Editing a minibinder against a ModE family regulator

The starting design is a 70-residue minibinder that lays its first strand alongside a strand of its target, a ModE family transcriptional regulator from Desulfuromonadia (possibly just one domain of it). Every structure and outcome here is a computed prediction, and nothing comes from an assay.

Target sequence: MKTIRVRSKVWLEVDGEPLLGDGRERLLLAIQRTGSLNAAAAELGIPYRKVWSQLRQMEEHAPFPLVRRVKGGKGGGSTSLTEQTVALLARYARLKQGLEAMVDEKFREGAQDDL

Starting binder sequence: EEAYIIQMIRFEVDGKTFDYIIRVPVSESSLFGDLSPETRAKFAKGLKKAFDLYKKNPGSTKPSDAWDKY

Here is the predicted structure of the unmutated complex.
Amino acid sequence: MKTIRVRSKVWLEVDGEPLLGDGRERLLLAIQRTGSLNAAAAELGIPYRKVWSQLRQMEEHAPFPLVRRVKGGKGGGSTSLTEQTVALLARYARLKQGLEAMVDEKFREGAQDDL
Amino acid sequence: EEAYIIQMIRFEVDGKTFDYIIRVPVSESSLFGDLSPETRAKFAKGLKKAFDLYKKNPGSTKPSDAWDKY
């Protein structure tokens, strides 16, 4: 039996370097959910230093800060996404949806023609 | 700074893969805006090429390392 699938990935680059893709989206969302880089790392199953290095790499080309530390009392503060980062994630999700829909429509047209 | 929207299309048929990359330059100010008709047309043209190449040689492709990087 013949199995045919078409998938796509969408990502953004600045100056030849990745800015945002599926993996970094998951990272930023985990930070938003947990309020902590350490907790985000634990949720994703990756080392804390990888979370930090990914943020640093994105900030080299991002036009705004990605995260902010929120002052806390005992036990330290928390980390949250900046408003610009929240907006970036929403627009990236919409961009992915639009481009993936174009692929799905094209595949559906070809499947009908080839039957 | 140069900004791009990249879409990789992966065709999988019975465990074989073909990858095609569409890379469209955009201004930083429009990086996350609505797709302009011009940008949308460039992706549509790239999709046509991807499907044409896939249909011509569905079993002869190699996967791109880019799929696993991003």
């Amino acid at each position: 039996m013949k199995t045919i699938r078409v998938r796509s990935k969408v990502w953004l680059e600045v100056d030849g370097e990745p800015l945002l893709g599926d993996g970094r989206e998951r990272l930023l969302l985990a930070i938003q959910r947990t309020g902590s880089l350490n907790a985000a790392a634990a949720e994703l199953g990756i080392p804390y230093r990888k979370v930090w290095s990914q943020l640093r790499q994105m900030e080299e080309h991002a036009p705004f800060p990605l995260v902010r530390r929120v002052k806390g009392g005992k036990g330290g503060g928390s980390t949250s996404l900046t408003e610009q980062t929240v907006a970036l994630l929403a627009r990236y999700a919409r961009l992915k949806q639009g481009l993936e829909a174009m692929v799905d429509e094209k595949f559906r047209e070809g499947a009908q023609d080839d039957l | 700074e140069e900004a791009y929207i990249i879409q990789m299309i992966r065709f999988e048929v019975d465990g074989k893969t073909f990858d095609y990359i569409i890379r469209v330059p955009v201004s930083e100010s429009s990086l996350f805006g609505d797709l302009s008709p011009e940008t949308r047309a460039k992706f549509a043209k790239g999709l046509k090429k991807a499907f044409d190449l896939y249909k011509k040689n569905p079993g002869s492709t190699k996967p791109s390392d880019a799929w696993d990087k991003y």

Binder Tyr4, Ile6, Met8, Arg10 and Glu12 form backbone hydrogen bonds with target Glu13, Trp11, Lys9, Arg7 and Arg5, respectively. Binder Leu35, Phe43, Leu47 and Phe51 cover a largely nonpolar helical surface running from target Leu95 to Phe107. Near the binder's C-terminus, Trp67 rests on target Arg7, Ser8 and Lys9, and Tyr70 on target Trp11 and Pro18.

Each candidate applies its edits to the working design, the best binder so far, and is compared with it. Edits carry forward only when the candidate ranks better.

1. Q: What do Met8Phe and Asp14Arg do to the starting design? A: The candidate ranks about the same. In the first strand, Phe8 keeps methionine's backbone pairing with target Lys9 and its packing on target Trp11. In the following loop, Arg14 loses aspartate's hydrogen bonds to target Thr3, which suggests that those bonds are dispensable.

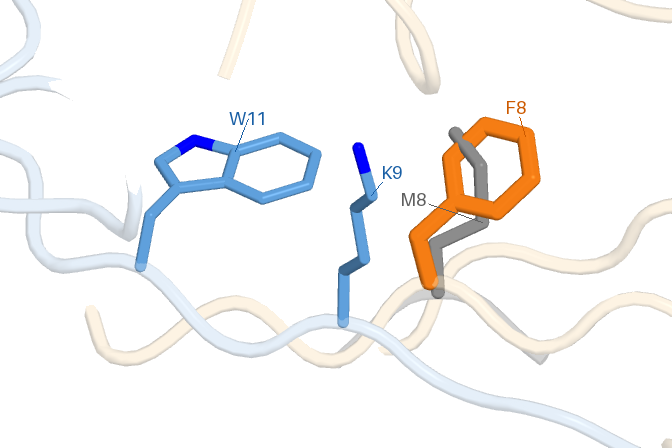
Met8Phe beside target Lys9 and Trp11, with the old side chain gray, the new one orange and target residues blue. Dashes in these pictures mark polar contacts in a single prediction; only those that persist from model to model count as bonds in the text.

2. Q: How do Trp67Phe and Tyr70Phe fare? A: Little change is expected. In the third helix, Phe67 covers target Arg7, Ser8 and Lys9 as tryptophan does. Phe70 stays on target Trp11 and Pro18 and adds contacts with target Gly21 and Gly23. A plain aromatic ring seems sufficient at both positions.

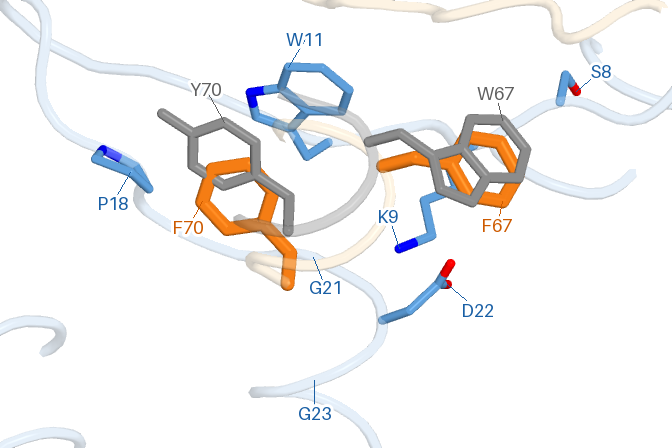
Tyr70Phe and Trp67Phe with target Ser8, Lys9, Trp11, Pro18 and Gly21 to Gly23.

3. Q: What follows from Arg10Lys with Tyr70Lys? A: The ranking holds steady. Lys10 keeps the backbone pairing with target Arg7 without arginine's close approach of like charges. Lys70 lets go of target Pro18 but still lies against target Trp11. A gain may offset a loss, or neither may matter much.

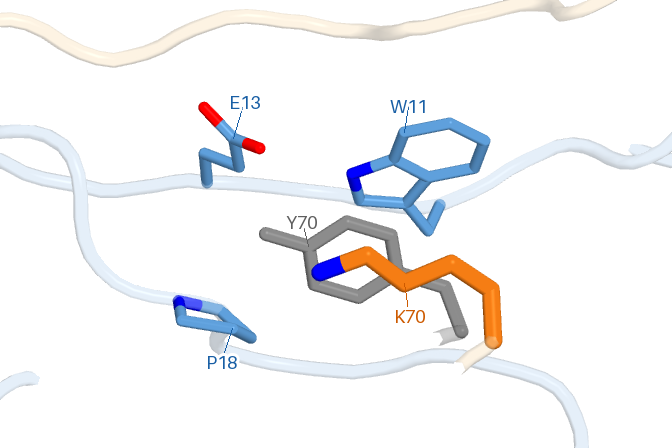
Tyr70Lys with target Trp11, Glu13 and Pro18.

4. Q: What is the effect of Glu1Lys and Ile6Asn? A: They are expected to help, and this candidate becomes the working design. At the N-terminus, lysine replaces a negative charge close to target Asp15, plausibly removing repulsion. Asn6 keeps isoleucine's contacts with target Trp11 and hydrogen-bonds to target Glu13, where isoleucine only packs. Binder Asp14 loses its bonds to target Thr3. Neither edit is tested alone, so the credit cannot be divided.

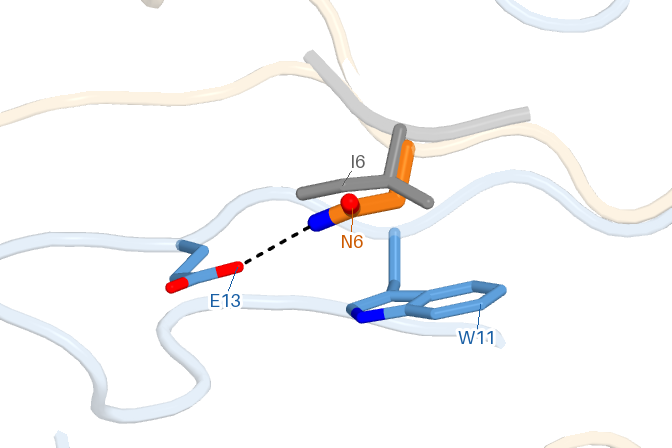
Ile6Asn with target Trp11 and Glu13.

5. Q: Where do Asn6Leu and Tyr70Lys leave the design? A: It ranks much as before. Leu6 trades the hydrogen bond to target Glu13 for packing, while Lys70 again gives up target Pro18. Position 6 apparently accepts polar or nonpolar side chains, so asparagine's hydrogen bond looks optional.

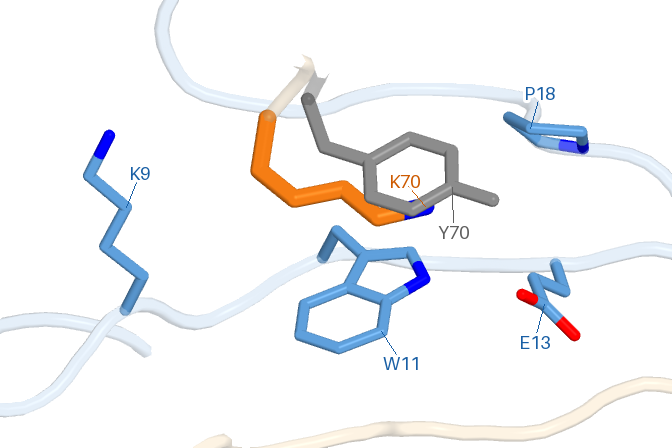
Tyr70Lys with target Lys9, Trp11, Glu13 and Pro18.

6. Q: What about Ile21Asn and Lys48Arg? A: They are expected neither to help nor to hurt. Asn21, in the second strand, still touches target Trp11 despite being polar. Arg48, in the second helix, keeps lysine's charge and likewise only grazes target Lys106.

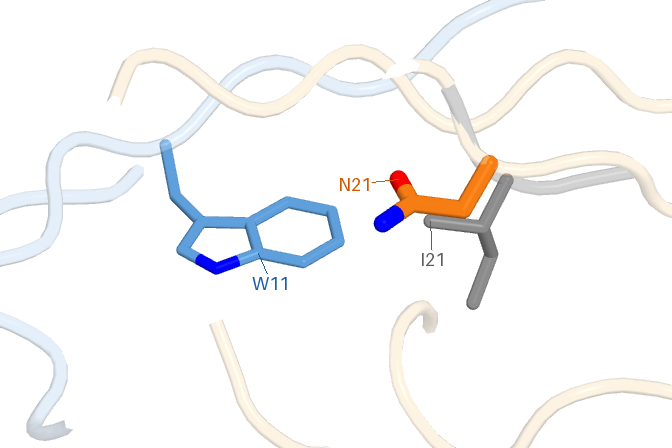
Ile21Asn beside target Trp11.

7. Q: How does a candidate with Gln7Tyr and Trp67Ser compare? A: It ranks far worse. Tyr7 adds packing on target Val103 but loses glutamine's hydrogen bonds to target Ser8 and the backbone of target Leu99. Ser67 keeps a backbone bond to target Lys9 but none of tryptophan's packing. A ring may fit poorly in the polar niche at 7, and serine may leave too much surface uncovered at 67. Either or both could be responsible.

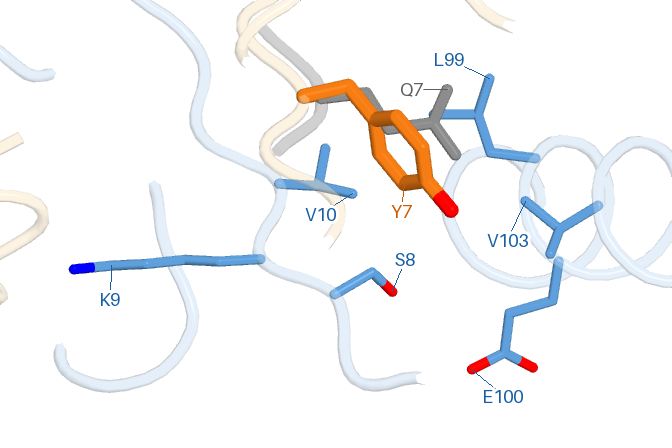
Gln7Tyr among target Ser8, Lys9, Val10, Leu99, Glu100 and Val103.

8. Q: What happens with Asp14Glu and Asp68Glu? A: No real difference is predicted. Both edits lengthen an acidic side chain. Glu14 settles against target Lys2, which aspartate only brushes, and position 68 has no lasting contact with the target in either form.

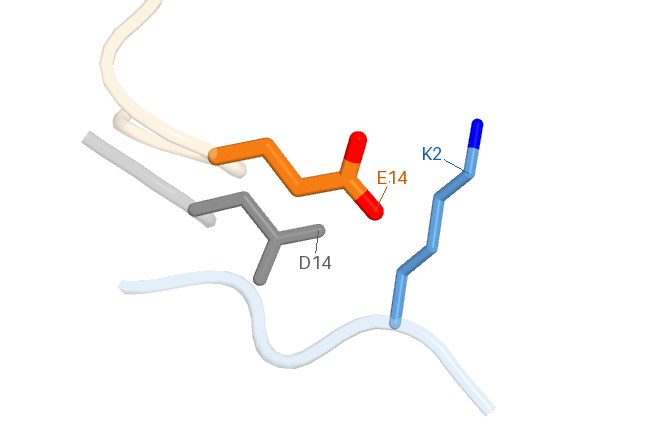
Asp14Glu beside target Lys2.

9. Q: How do Glu28Gln and Tyr54Phe affect the ranking? A: It stays about level. In the first helix, position 28 swaps a glancing contact with target His61 for one with target Val14. In the second, Phe54 sits more fully on target Ile4 than tyrosine does, a suitable nonpolar pairing that brings no evident gain.

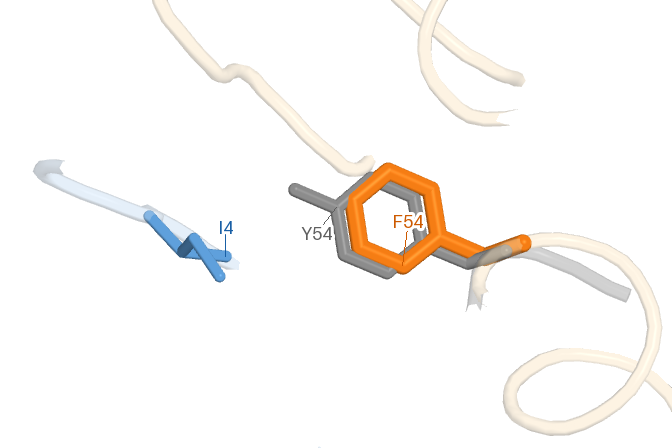
Tyr54Phe beside target Ile4.

10. Q: What comes of Ile5Trp and Ala44Gly? A: The pair is expected to hurt. Trp5 keeps isoleucine's contacts with target Leu12 and Leu95 and also reaches target Trp11 and Tyr92, but binder Gln7 loses its bond to the target Leu99 backbone. The large ring may crowd the interface. Position 44 only skims target Met102 either way, though glycine could destabilize the second helix.

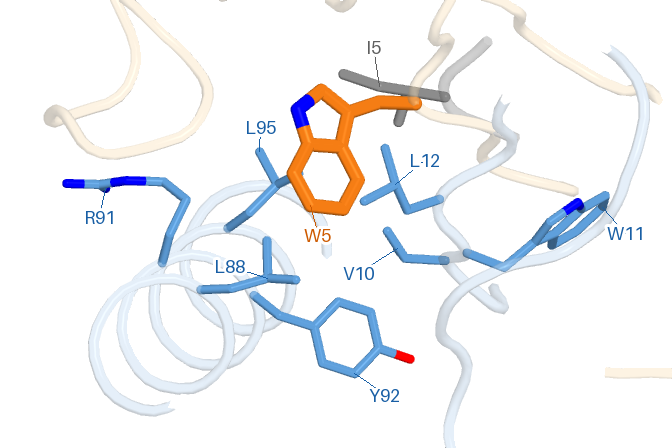
Ile5Trp among target Val10, Trp11, Leu12, Leu88, Arg91, Tyr92 and Leu95.

11. Q: And Arg23Tyr together with Phe43Tyr? A: This candidate ranks worse. In the second strand, Arg23 forms a salt bridge with target Glu13, whereas Tyr23 finds no stable partner. Tyr43 stays on target Leu99 and gains target Met102, but brings a hydroxyl to a greasy surface. The lost charge pair is a likely cost, though the hydroxyl may contribute.

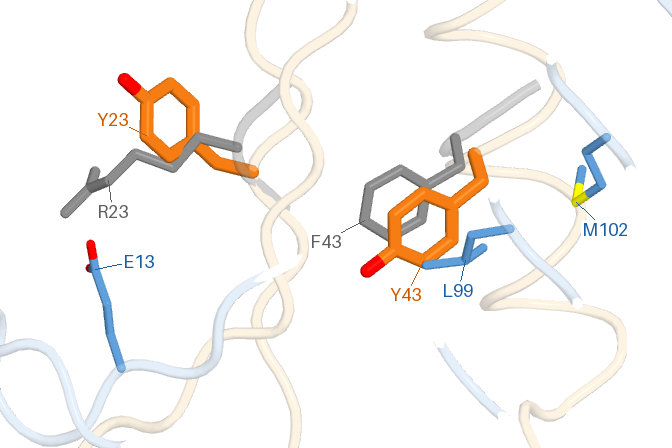
Phe43Tyr and Arg23Tyr with target Glu13, Leu99 and Met102.

12. Q: What results from Phe51Tyr and Tyr70Leu? A: The result is roughly a tie. Tyr51 keeps target Phe107 but exchanges target Val6 and Lys106 for Leu115. Leu70 retains target Trp11 and the backbone bonds to target Asp22 and Gly23 while losing Pro18. Those backbone bonds need no particular side chain, which may explain the tolerance at 70.

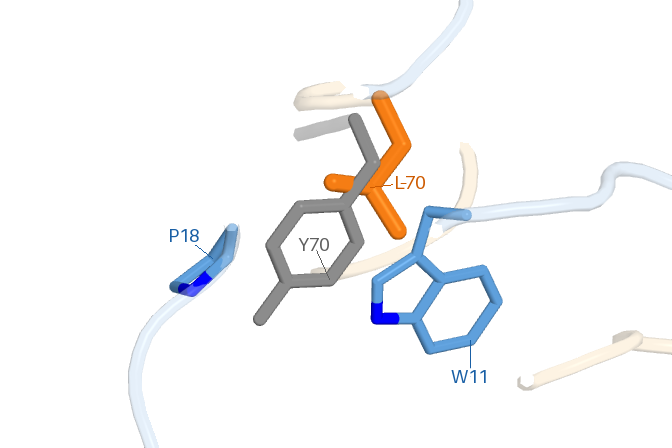
Tyr70Leu with target Trp11 and Pro18.

13. Q: How does the design respond to Asp14Gln and Glu28Gln? A: Its rank hardly moves. Gln14 leans on target Lys2 much as glutamate does in candidate 8, and Gln28 again just grazes target Val14. Neither peripheral position seems to need a negative charge.

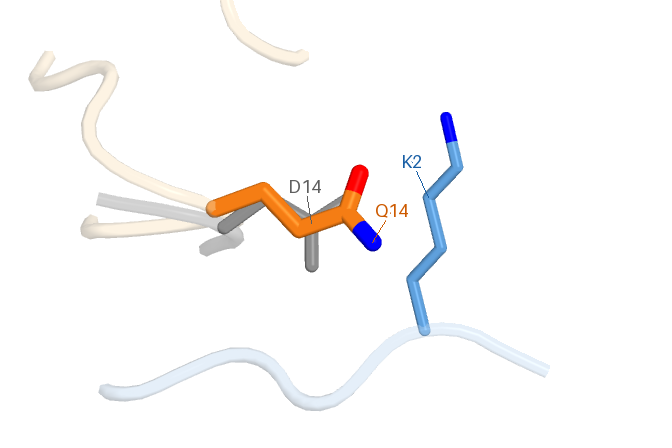
Asp14Gln beside target Lys2.

14. Q: What is predicted for Ile9Val and Glu12Asp? A: The two designs rank alike. Both edits shorten side chains in the first strand. Val9 nonetheless packs on target Val103, which isoleucine only brushes. Asp12 preserves the backbone pairing with target Arg5 and the salt bridge to target Arg7, so either acid appears to suit this basic patch.

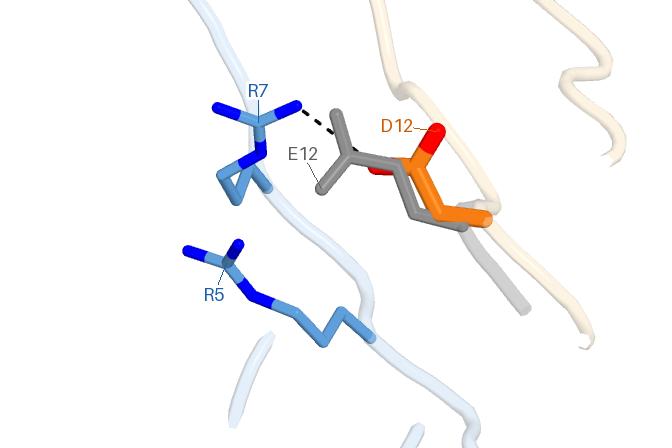
Glu12Asp with target Arg5 and Arg7.

15. Q: What do Leu47Ile and Lys55Met bring? A: The candidate ranks better and takes over as the working design. In the second helix, Ile47 keeps leucine's contacts with target Met102, Val103 and Lys106. Met55 packs on target Leu115, where lysine has no steady partner, and binder Ile9 and Phe51 both gain packing on target Val103. A longer, snugger nonpolar surface is a plausible reason, but neither edit is isolated.

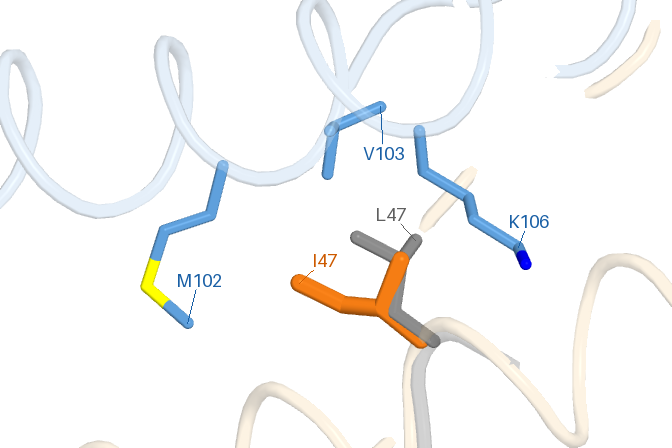
Leu47Ile with target Met102, Val103 and Lys106.

16. Q: How do Glu2Lys and Ala3Pro compare with that design? A: They leave the ranking essentially unchanged. Lys2 keeps the hydrogen bonds to target Asp15, which use the binder's backbone, so its side-chain charge may matter little. Pro3, like alanine, makes only passing contact with target Glu13 and Val14.

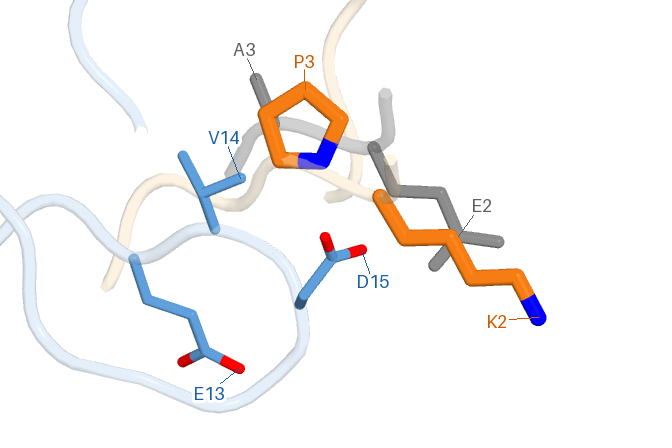
Glu2Lys and Ala3Pro with target Glu13, Val14 and Asp15.

17. Q: What is the outcome of Met8Tyr and Trp67Glu? A: These edits are expected to hurt. Tyr8 keeps methionine's contacts and adds packing on target Lys9. Glu67 loses all of tryptophan's hold on target Arg7, Ser8 and Lys9, despite their complementary charge. Since phenylalanine is tolerated at 8 and serine at 67 also accompanies a drop, the missing ring at 67 is the likelier cause.

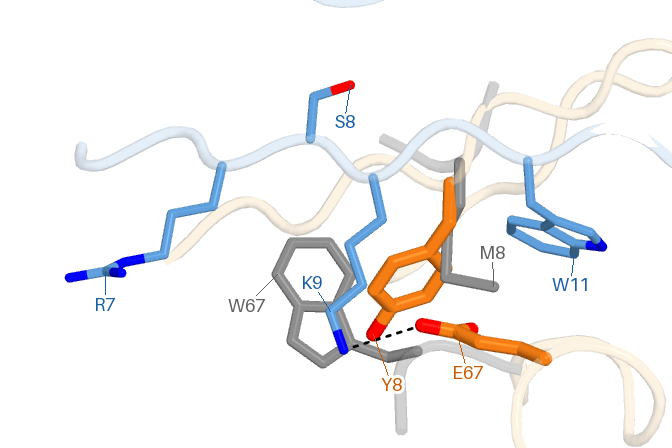
Met8Tyr and Trp67Glu with target Arg7, Ser8, Lys9 and Trp11.

18. Q: What changes with Met8Ile and Ser27Glu? A: The candidate ranks on a par with the working design. Ile8 maintains the strand pairing and the contact with target Trp11, and also packs on target Lys9, so a branched side chain seems to fit too. Loop position 27 has no steady target contact before or after.

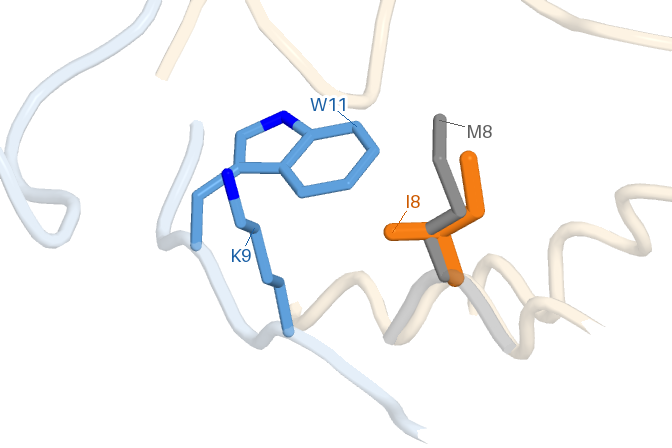
Met8Ile with target Lys9 and Trp11.

The best design overall is candidate 15, which carries Glu1Lys, Ile6Asn, Leu47Ile and Lys55Met. It ranks better than the starting design, and its interface is predicted with confidence.

Final binder sequence: KEAYINQMIRFEVDGKTFDYIIRVPVSESSLFGDLSPETRAKFAKGIKKAFDLYMKNPGSTKPSDAWDKY

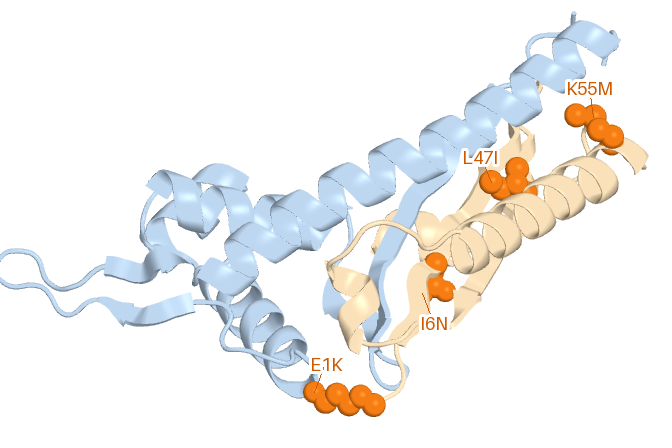
The whole final complex, with the target pale blue, the binder pale orange and side chains that differ from the start as orange spheres.

The predictions favor a binder that pairs its backbone with the target strand from Arg5 to Glu13 and covers the neighboring helix with nonpolar side chains. Because the edits come in pairs, each preference is an inference. Along the binder's first strand, the pattern is isoleucine at 5, a hydrogen-bonding glutamine at 7, a hydrophobic residue at 8 against target Trp11, and an acid at 12 facing target Arg7. Lysine at 1 suits target Asp15, and arginine at 23 suits target Glu13.

On the helical side, the predictions favor Phe43, Ile47, an aromatic residue at 51 and Met55, spanning target Leu99 to Leu115. Binder position 67 appears to need an aromatic ring over target Arg7 to Lys9, while positions 6, 14 and 70 accept varied chemistry.

The changes to avoid are those found in the lower-ranked candidates, chiefly bulky rings at 5 or 7, loss of the positive charge at 23, and serine or glutamate at 67. Tyrosine at 43 and glycine at 44 also deserve caution.